# Side-chain replacements in a minibinder against a putative adenylate kinase

The starting design was a 65-residue helical minibinder directed at a putative adenylate kinase from *Saccharolobus islandicus*. All structures and effects on binding were predicted computationally, and none was measured.

Target sequence: MIIIVTGTPGVGKTVASKKLSEALNLNYLSLSQFVIENKLYTEYDELRQSYIIDEDKVKEELEKIISTSHLVIETIYPSLVSTADLVVVLRKNPFSLYNELKGRGWADIKVAENVEAEILGVISQEAREAFKDKVCEVDTTEMSTEQILNKILNKQCDGPIEWLVDTKVQRFLEELDKIISSYENDI

Starting design: SKLEEDARRADSKTADELIEILKIHVDPDQFNELYNRLKGTPNLAELLAIFLKHYARYKALPIND

Backbone model:
């Protein structure tokens, strides 16, 4: 059994993934930690202070584990996992997510890009493209971890969540893009 | 990549040009859902350009933890 737990940083993936793995007696795997520990990256982005994942090496190495193990895999890249029985996409209100990430002391560009990812739903879109009807989206805004876990275990999905229908969110997205563009233009 | 090339000029493109580019790179069903939420907005071209630029950065696979 392979379960993917995905979403932007700040939606509670790590806590939810660990509790889900305990509840189902599955092993836990952080894909980002797996990449770093096994050096499965190609280069480093100085502007964002982030390594770039080596897609081919990750898929190859991850397949060796998936073929012999039952896992909860935490990742922001669900399409790097070859198979899953369930794909949980955790979502959070973009204004709440912004406050969460700013509270971590992250750089402005890193906050802006991750909130932009949540608004645009790029992770949800990738999950649905790769895994279709196996996707369960859960809105984590104002929910306890126990409530989130119960929704996952009972497949009580919130359906596709679309923040962009809200014009306040569209304006926020434009502000975030200006922040990102200011950093890219200064280079 | 072709995606990165298309994204570099996203801010200079019309909504119709951006739609055609996104149809190349994004799953058709997922693109149709996005477009149906955004069509009729006064800022369609700007929102699609932001999506294309972000999508290109996401598909480049940075570790964002």
């Amino acid at each position: 059994m392979i379960i993917i737990v995905t979403g932007t940083p700040g939606v509670g993936k790590t806590v939810a993934s660990k509790k889900l793995s305990e509840a189902l007696n599955l092993n836990y795997l952080s894909l980002s930690q797996f990449v770093i520990e096994n050096k499965l990256y190609t280069e480093y982005d100085e502007l964002r202070q982030s390594y770039i994942i080596d897609e081919d090496k990750v898929k190859e190495e991850l397949e060796k584990i998936i073929s012999t193990s039952h896992l909860v895999i935490e990742t922001i890249y669900p399409s790097l996992v070859s198979t899953a029985d369930l794909v949980v996409v955790l979502r959070k209100n973009p204004f709440s997510l912004y406050n969460e990430l700013k509270g971590r002391g992250w750089a402005d560009i890193k906050v802006a890009e991750n909130v932009e990812a949540e608004i645009l739903g790029v992770i949800s879109q990738e999950a649905r493209e790769a895994f279709k009807d196996k996707v369960c989206e859960v809105d984590t805004t104002e929910m306890s971890t126990e409530q989130i876990l119960n929704k996952i275990l009972n497949k009580q999905c919130d359906g596709p969540i679309e923040w962009l229908v809200d014009t306040k969110v569209q304006r926020f997205l434009e502000e975030l893009d200006k922040i990102i563009s200011s950093y890219e233009n200064d280079i | 990549s072709k995606l990165e090339e298309d994204a570099r000029r996203a801010d200079s493109k019309t909504a119709d040009e951006l739609i055609e580019i996104l149809k190349i790179h994004v799953d058709p069903d997922q693109f149709n859902e996005l477009y149906n939420r955004l069509k009729g907005t006064p800022n369609l071209a700007e929102l699609l350009a932001i999506f294309l630029k972000h999508y290109a950065r996401y598909k480049a696979l940075p570790i964002n933890d």

Binder helix 4 lay across a hydrophobic target patch comprising L120, V122, I123 and L173, bordered by acidic residues. Helix 3 reached target Q125, E162 and L164, while the C-terminal tail formed backbone hydrogen bonds with the target strand at Y51 and I53. Each variant was made from, and compared with, the best design up to that point, termed the parent sequence.

## Helix 4 and its flanking segments

N43R replaced a loop asparagine that hydrogen-bonded to target E174. Predicted affinity was essentially unchanged, and the variant was not retained. The arginine formed a salt bridge with E174, a gain possibly offset by the separation of binder L38 from target L164.

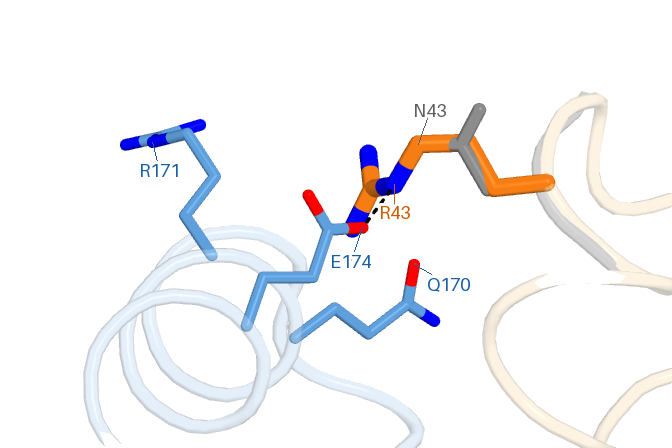
N43R is shown with the old side chain in gray, the new one in orange and target Q170, R171 and E174 in blue. Only one of the repeated predictions is pictured each time, with dashes for its possible hydrogen bonds; the discussion ignores those that don't recur across predictions.

In L34F/E46R/N64V, binder L34 had grazed target L164, E46 had rested against the like-charged target E174, and N64 had made only marginal contacts. The combination was expected to leave affinity about the same and was set aside. F34 packed against target L164, R46 paired with target E174, and V64 met target S32, V35, I36 and I53. These added contacts did not explain the neutral outcome.

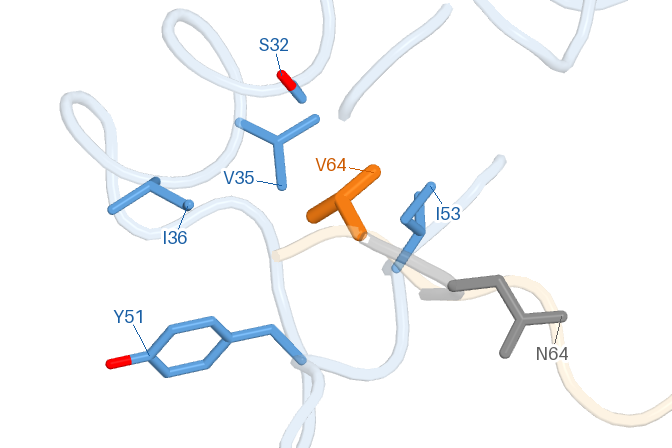
N64V is shown near target S32, V35, I36, Y51 and I53, with the old binder superimposed on the new pose.

L47Y/R57N altered a leucine touching target Q170 and an arginine that formed salt bridges with target E113, E116 and E184. The variant was predicted to destabilize the complex and was discarded. Y47 hydrogen-bonded to target E174 and the Q170 backbone, and N57 to target R48. The lost salt bridges may have outweighed these gains, although the two replacements were not separated here.

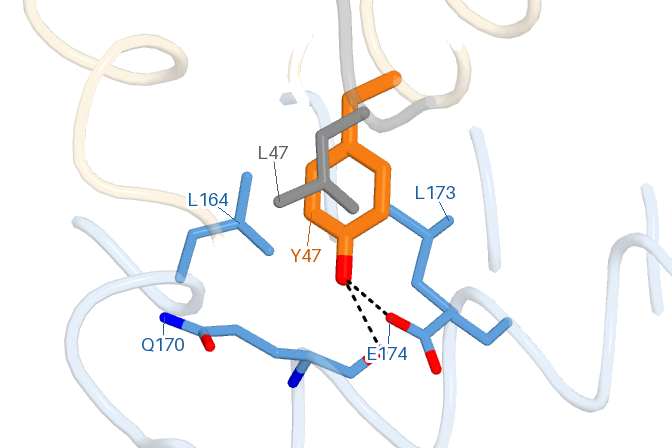
L47Y is shown with target L164, Q170, L173 and E174.

In T41Y/F51W/Y58K, binder T41 had brushed target Q170 and F51 had contacted target L120. Y58 had lain among target Y77, V122 and I123, hydrogen-bonding to E126 and the I76 backbone. Predicted stability hardly moved, so the parent sequence stood. Y41 reached target L164, W51 stayed on target L120, and K58 touched target V122 while pairing with E126. The new interactions may have compensated for those of the tyrosine.

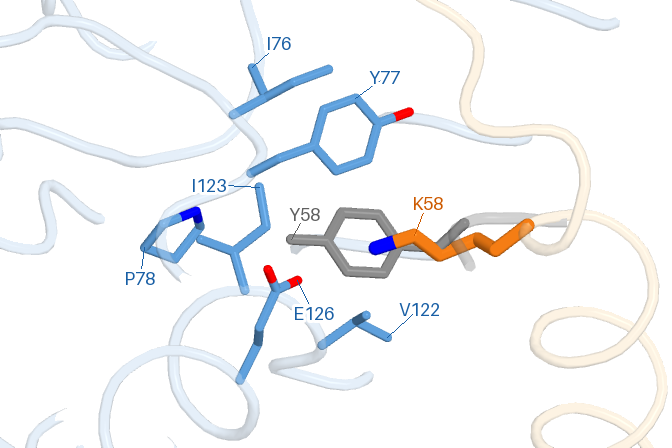
Y58K is shown with target I76, Y77, V122, I123 and E126.

R57N alone changed the arginine that engaged target E113, E116 and E184. It was expected to reduce affinity and was not kept. The asparagine contacted only target R48, and binder Y58 lost its hydrogen bond to target E126. This glutamate cluster probably favored a long, positive side chain, despite the nearby R48.

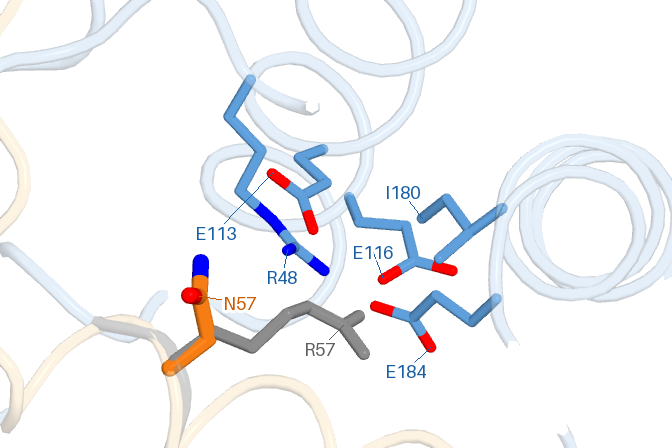
R57N is shown with target R48, E113, E116, I180 and E184.

D27K/H54Y/Y58N replaced an aspartate beside target E129, a histidine hydrogen-bonded to target E116, and the tyrosine lying against target Y77. No appreciable change in affinity was predicted, and the parent sequence was retained. Y54 preserved the packing against target E116, A117, L120 and V122 without the hydrogen bond. K27 scarcely reached target E129, and N58 had no persistent partner. Relief of charge repulsion at binder position 27 may have offset some losses.

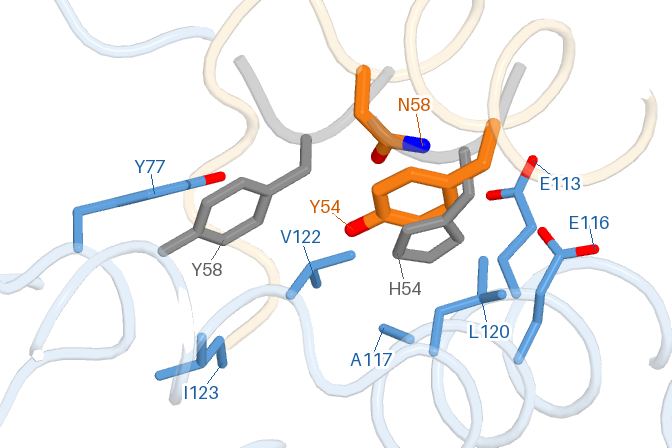
H54Y and Y58N are shown with target Y77, E116, A117, L120, V122 and I123.

## Helix 3 and the C-terminal tail

Q30H/I63L changed a glutamine resting on target Q125 and a tail isoleucine set against target V35, I36, Y51 and I53. The pair was predicted to stabilize the complex slightly and became the parent sequence. H30 added a hydrogen bond to target Q125, while L63 kept the hydrophobic contacts and also reached target S32. Either could have supplied the modest gain.

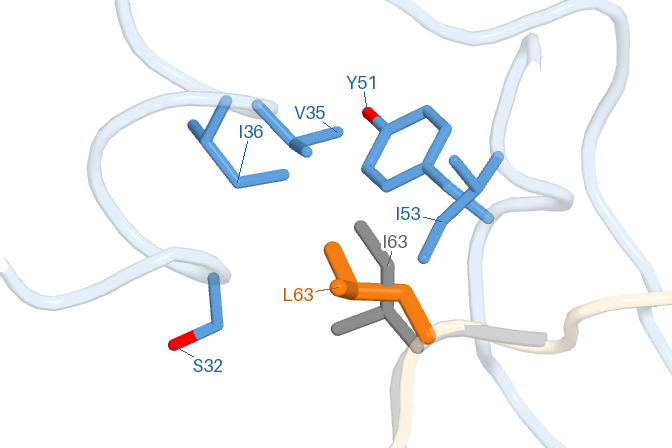
I63L is shown with target S32, V35, I36, Y51 and I53.

In H30F/D65Q, the histidine had hydrogen-bonded to target Q125 and the terminal aspartate had formed a salt bridge with target K110. A large reduction in affinity was expected, and the variant was dropped. F30 touched target Q125 but could not hydrogen-bond through its ring, and Q65 lay against target I76, whose backbone lost its bond to binder Y58. These polar losses may have contributed, but neither replacement could be singled out.

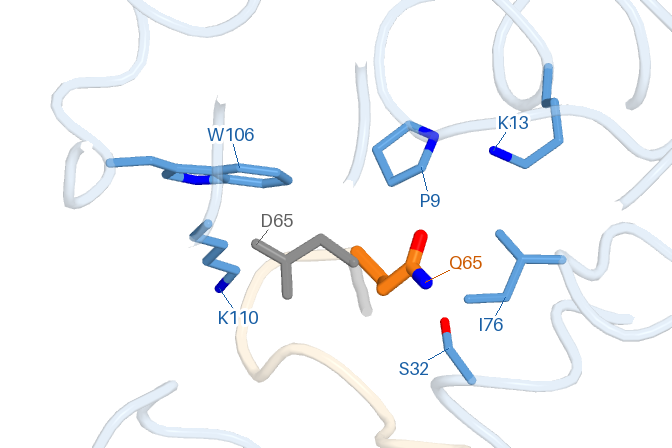
D65Q is shown with target P9, K13, S32, I76, W106 and K110.

N43D/H54T/D65Q replaced the binder's polar partners of target E174, E116 and K110, respectively. It was predicted to destabilize the complex severely and was not carried forward. The binder shifted: D43 had no lasting contact, T54 touched target E116 and L120 without a hydrogen bond, and the Q65 backbone paired with target Y51. The penalty may have reflected this repositioning more than any one side chain.

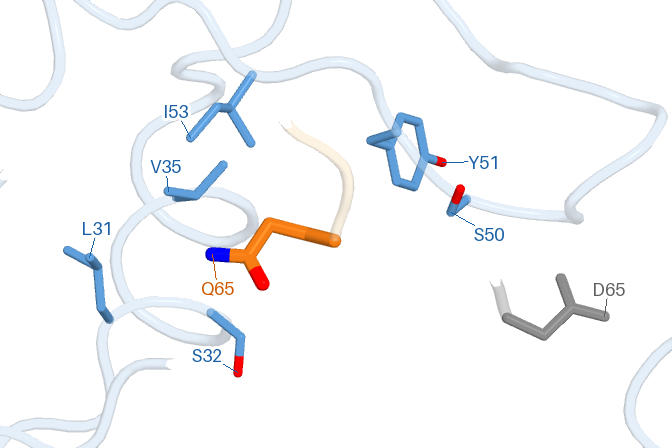
D65Q is shown near target S32, V35, Y51 and I53, with the old binder superimposed on the new pose.

R37N shortened a helix 3 residue that lay against target E162 and V165. This single replacement was expected to enhance affinity and entered the parent sequence. The asparagine hydrogen-bonded to E162 while still touching V165, and binder E33 and N64 gained hydrogen bonds to target Q125 and N114, respectively. A compact amide apparently fitted better than the arginine, which had formed no salt bridge there.

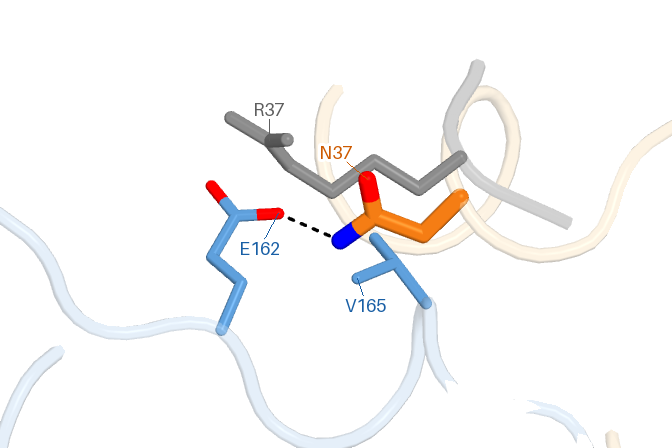
R37N is shown with target E162 and V165.

In E46K/L61R/D65Q, binder E46 had faced target E174, L61 had touched target E55 and Y77, and D65 had hydrogen-bonded to target S32 and K110. A slight stabilization of the complex was predicted, and all three replacements were adopted. K46 paired with target D177. R61 kept the backbone bond to target I53 and added salt bridges with target E55 and E126 and a hydrogen bond to S79. Q65 made only glancing contacts. Better charge matching with the acidic surface was a plausible reason for the joint gain.

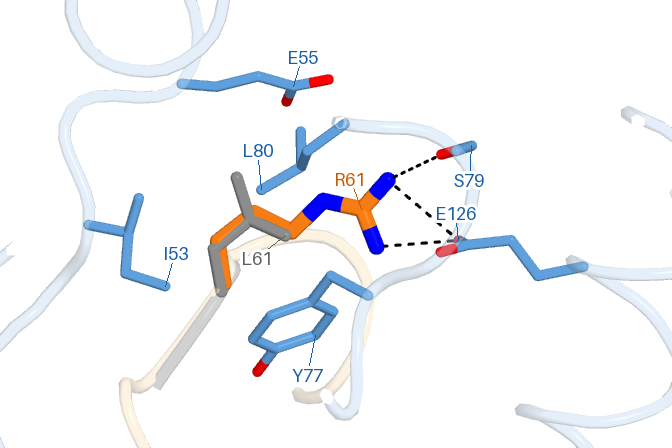
L61R is shown with target I53, E55, Y77, S79 and E126.

## The middle of helix 4 and the helix 3 edge

E4A/H54K/R57L replaced a glutamate without a consistent target partner, the histidine bonded to target E116, and the arginine paired with target E113. Affinity was expected to fall sharply, and the parent sequence was kept. In a shifted pose, K54 formed salt bridges with target E116 and D177, L57 touched target I187, and A4 remained disengaged. As with R57N, removing the arginine probably contributed, perhaps compounded by reduced packing at binder position 54.

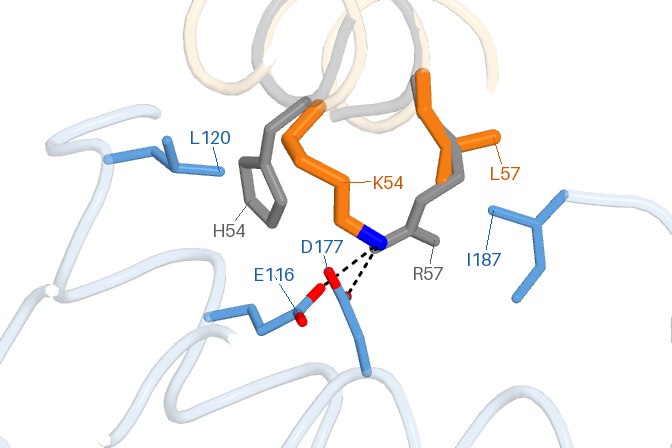
H54K and R57L are shown near target E116, L120, D177 and I187, with the old binder superimposed on the new pose.

H54T alone removed the ring that contacted target E116, A117, L120 and V122. It was predicted to destabilize the complex and was not adopted. Threonine maintained the hydrogen bond to E116 but lost A117 and V122, suggesting that the smaller side chain left the patch insufficiently covered in this background.

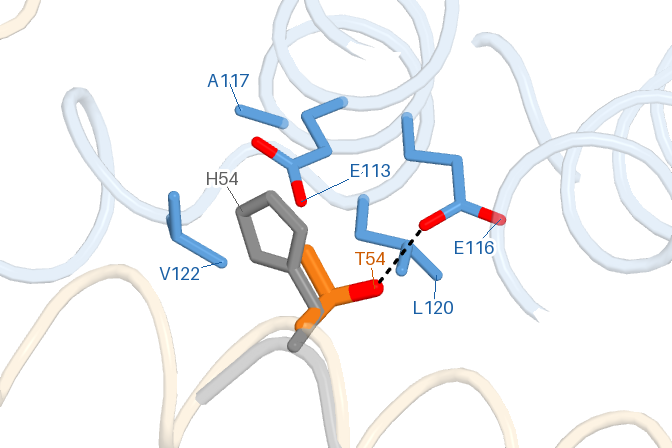
H54T is shown with target E113, E116, A117, L120 and V122.

E33H replaced a helix 3 glutamate close to the like-charged target E162. Expected affinity remained similar, and the parent sequence did not change. The histidine packed against E162 and hydrogen-bonded to it, perhaps gaining little because water competes for such polar groups.

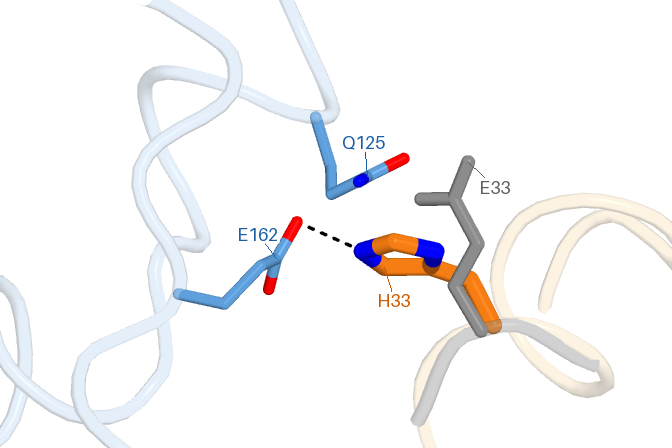
E33H is shown with target Q125 and E162.

In L34V/N43D/H54T, binder L34 had only skimmed target L164, while N43 and H54 had hydrogen-bonded to target E174 and E116, respectively. The variant was expected to enhance affinity slightly and became the parent sequence. V34 packed against target L164, and T54 bonded to target E116 while touching A117 and L120, although D43 sat near the like charge of target E174. Binder H30 now reached target V122 and the L120 backbone, possibly supplying the coverage missing with H54T alone.

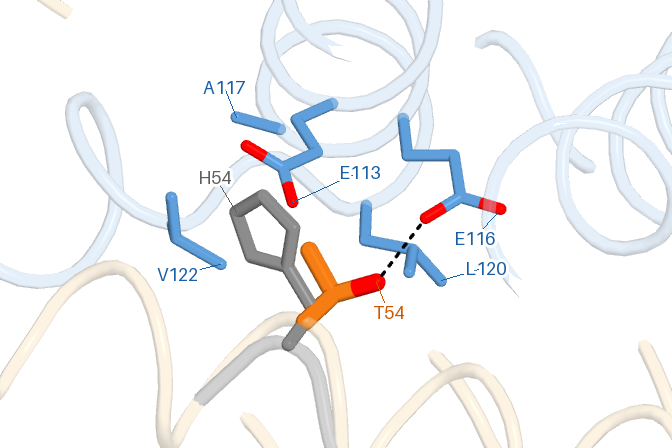
H54T is shown in this variant with target E113, E116, A117, L120 and V122.

## The whole interface

The best design overall carried Q30H/L34V/R37N/N43D/E46K/H54T/L61R/I63L/D65Q. Its interface was modelled with confidence, and its complex was predicted to be far more stable than that of the starting design.

Final design: SKLEEDARRADSKTADELIEILKIHVDPDHFNEVYNNLKGTPDLAKLLAIFLKTYARYKARPLNQ

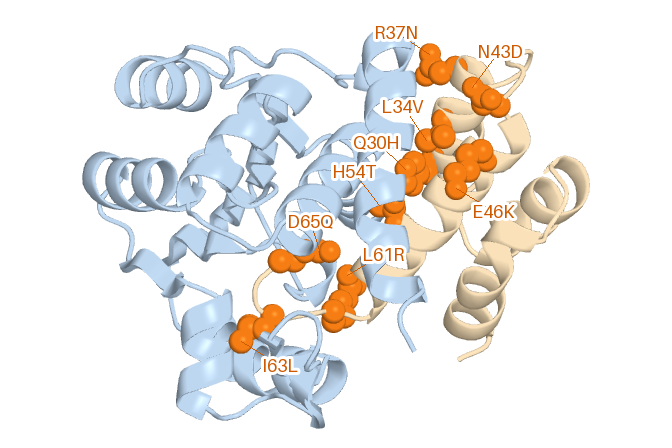
The final complex is shown with the target in pale blue, the binder in pale orange and side chains differing from the start as orange spheres.

The predictions favored a binder that covered the target's hydrophobic patch and met its acidic border with positive side chains. Binder R57 had the clearest support, since every variant lacking it lost predicted affinity. Binder K46, K53, K59 and R61 also formed salt bridges, although arginines paired with target E174 brought no net benefit. Hydrophobic binder residues 47, 50 and 51 supplied packing, asparagine was preferred to arginine at 37, and L63 held the tail against the target strand and adjacent helix. Binder Y58, despite its extensive contacts, was replaceable in the combinations tested.

The predictions argued against neutralizing binder position 57, against the H30F/D65Q pair, and against shrinking position 54 without compensating packing near target V122. Both variants in which the binder was seen to shift markedly fared poorly. Context also mattered: N43D/H54T/D65Q was predicted to be severely destabilizing in one background, yet all three replacements were present in the best design.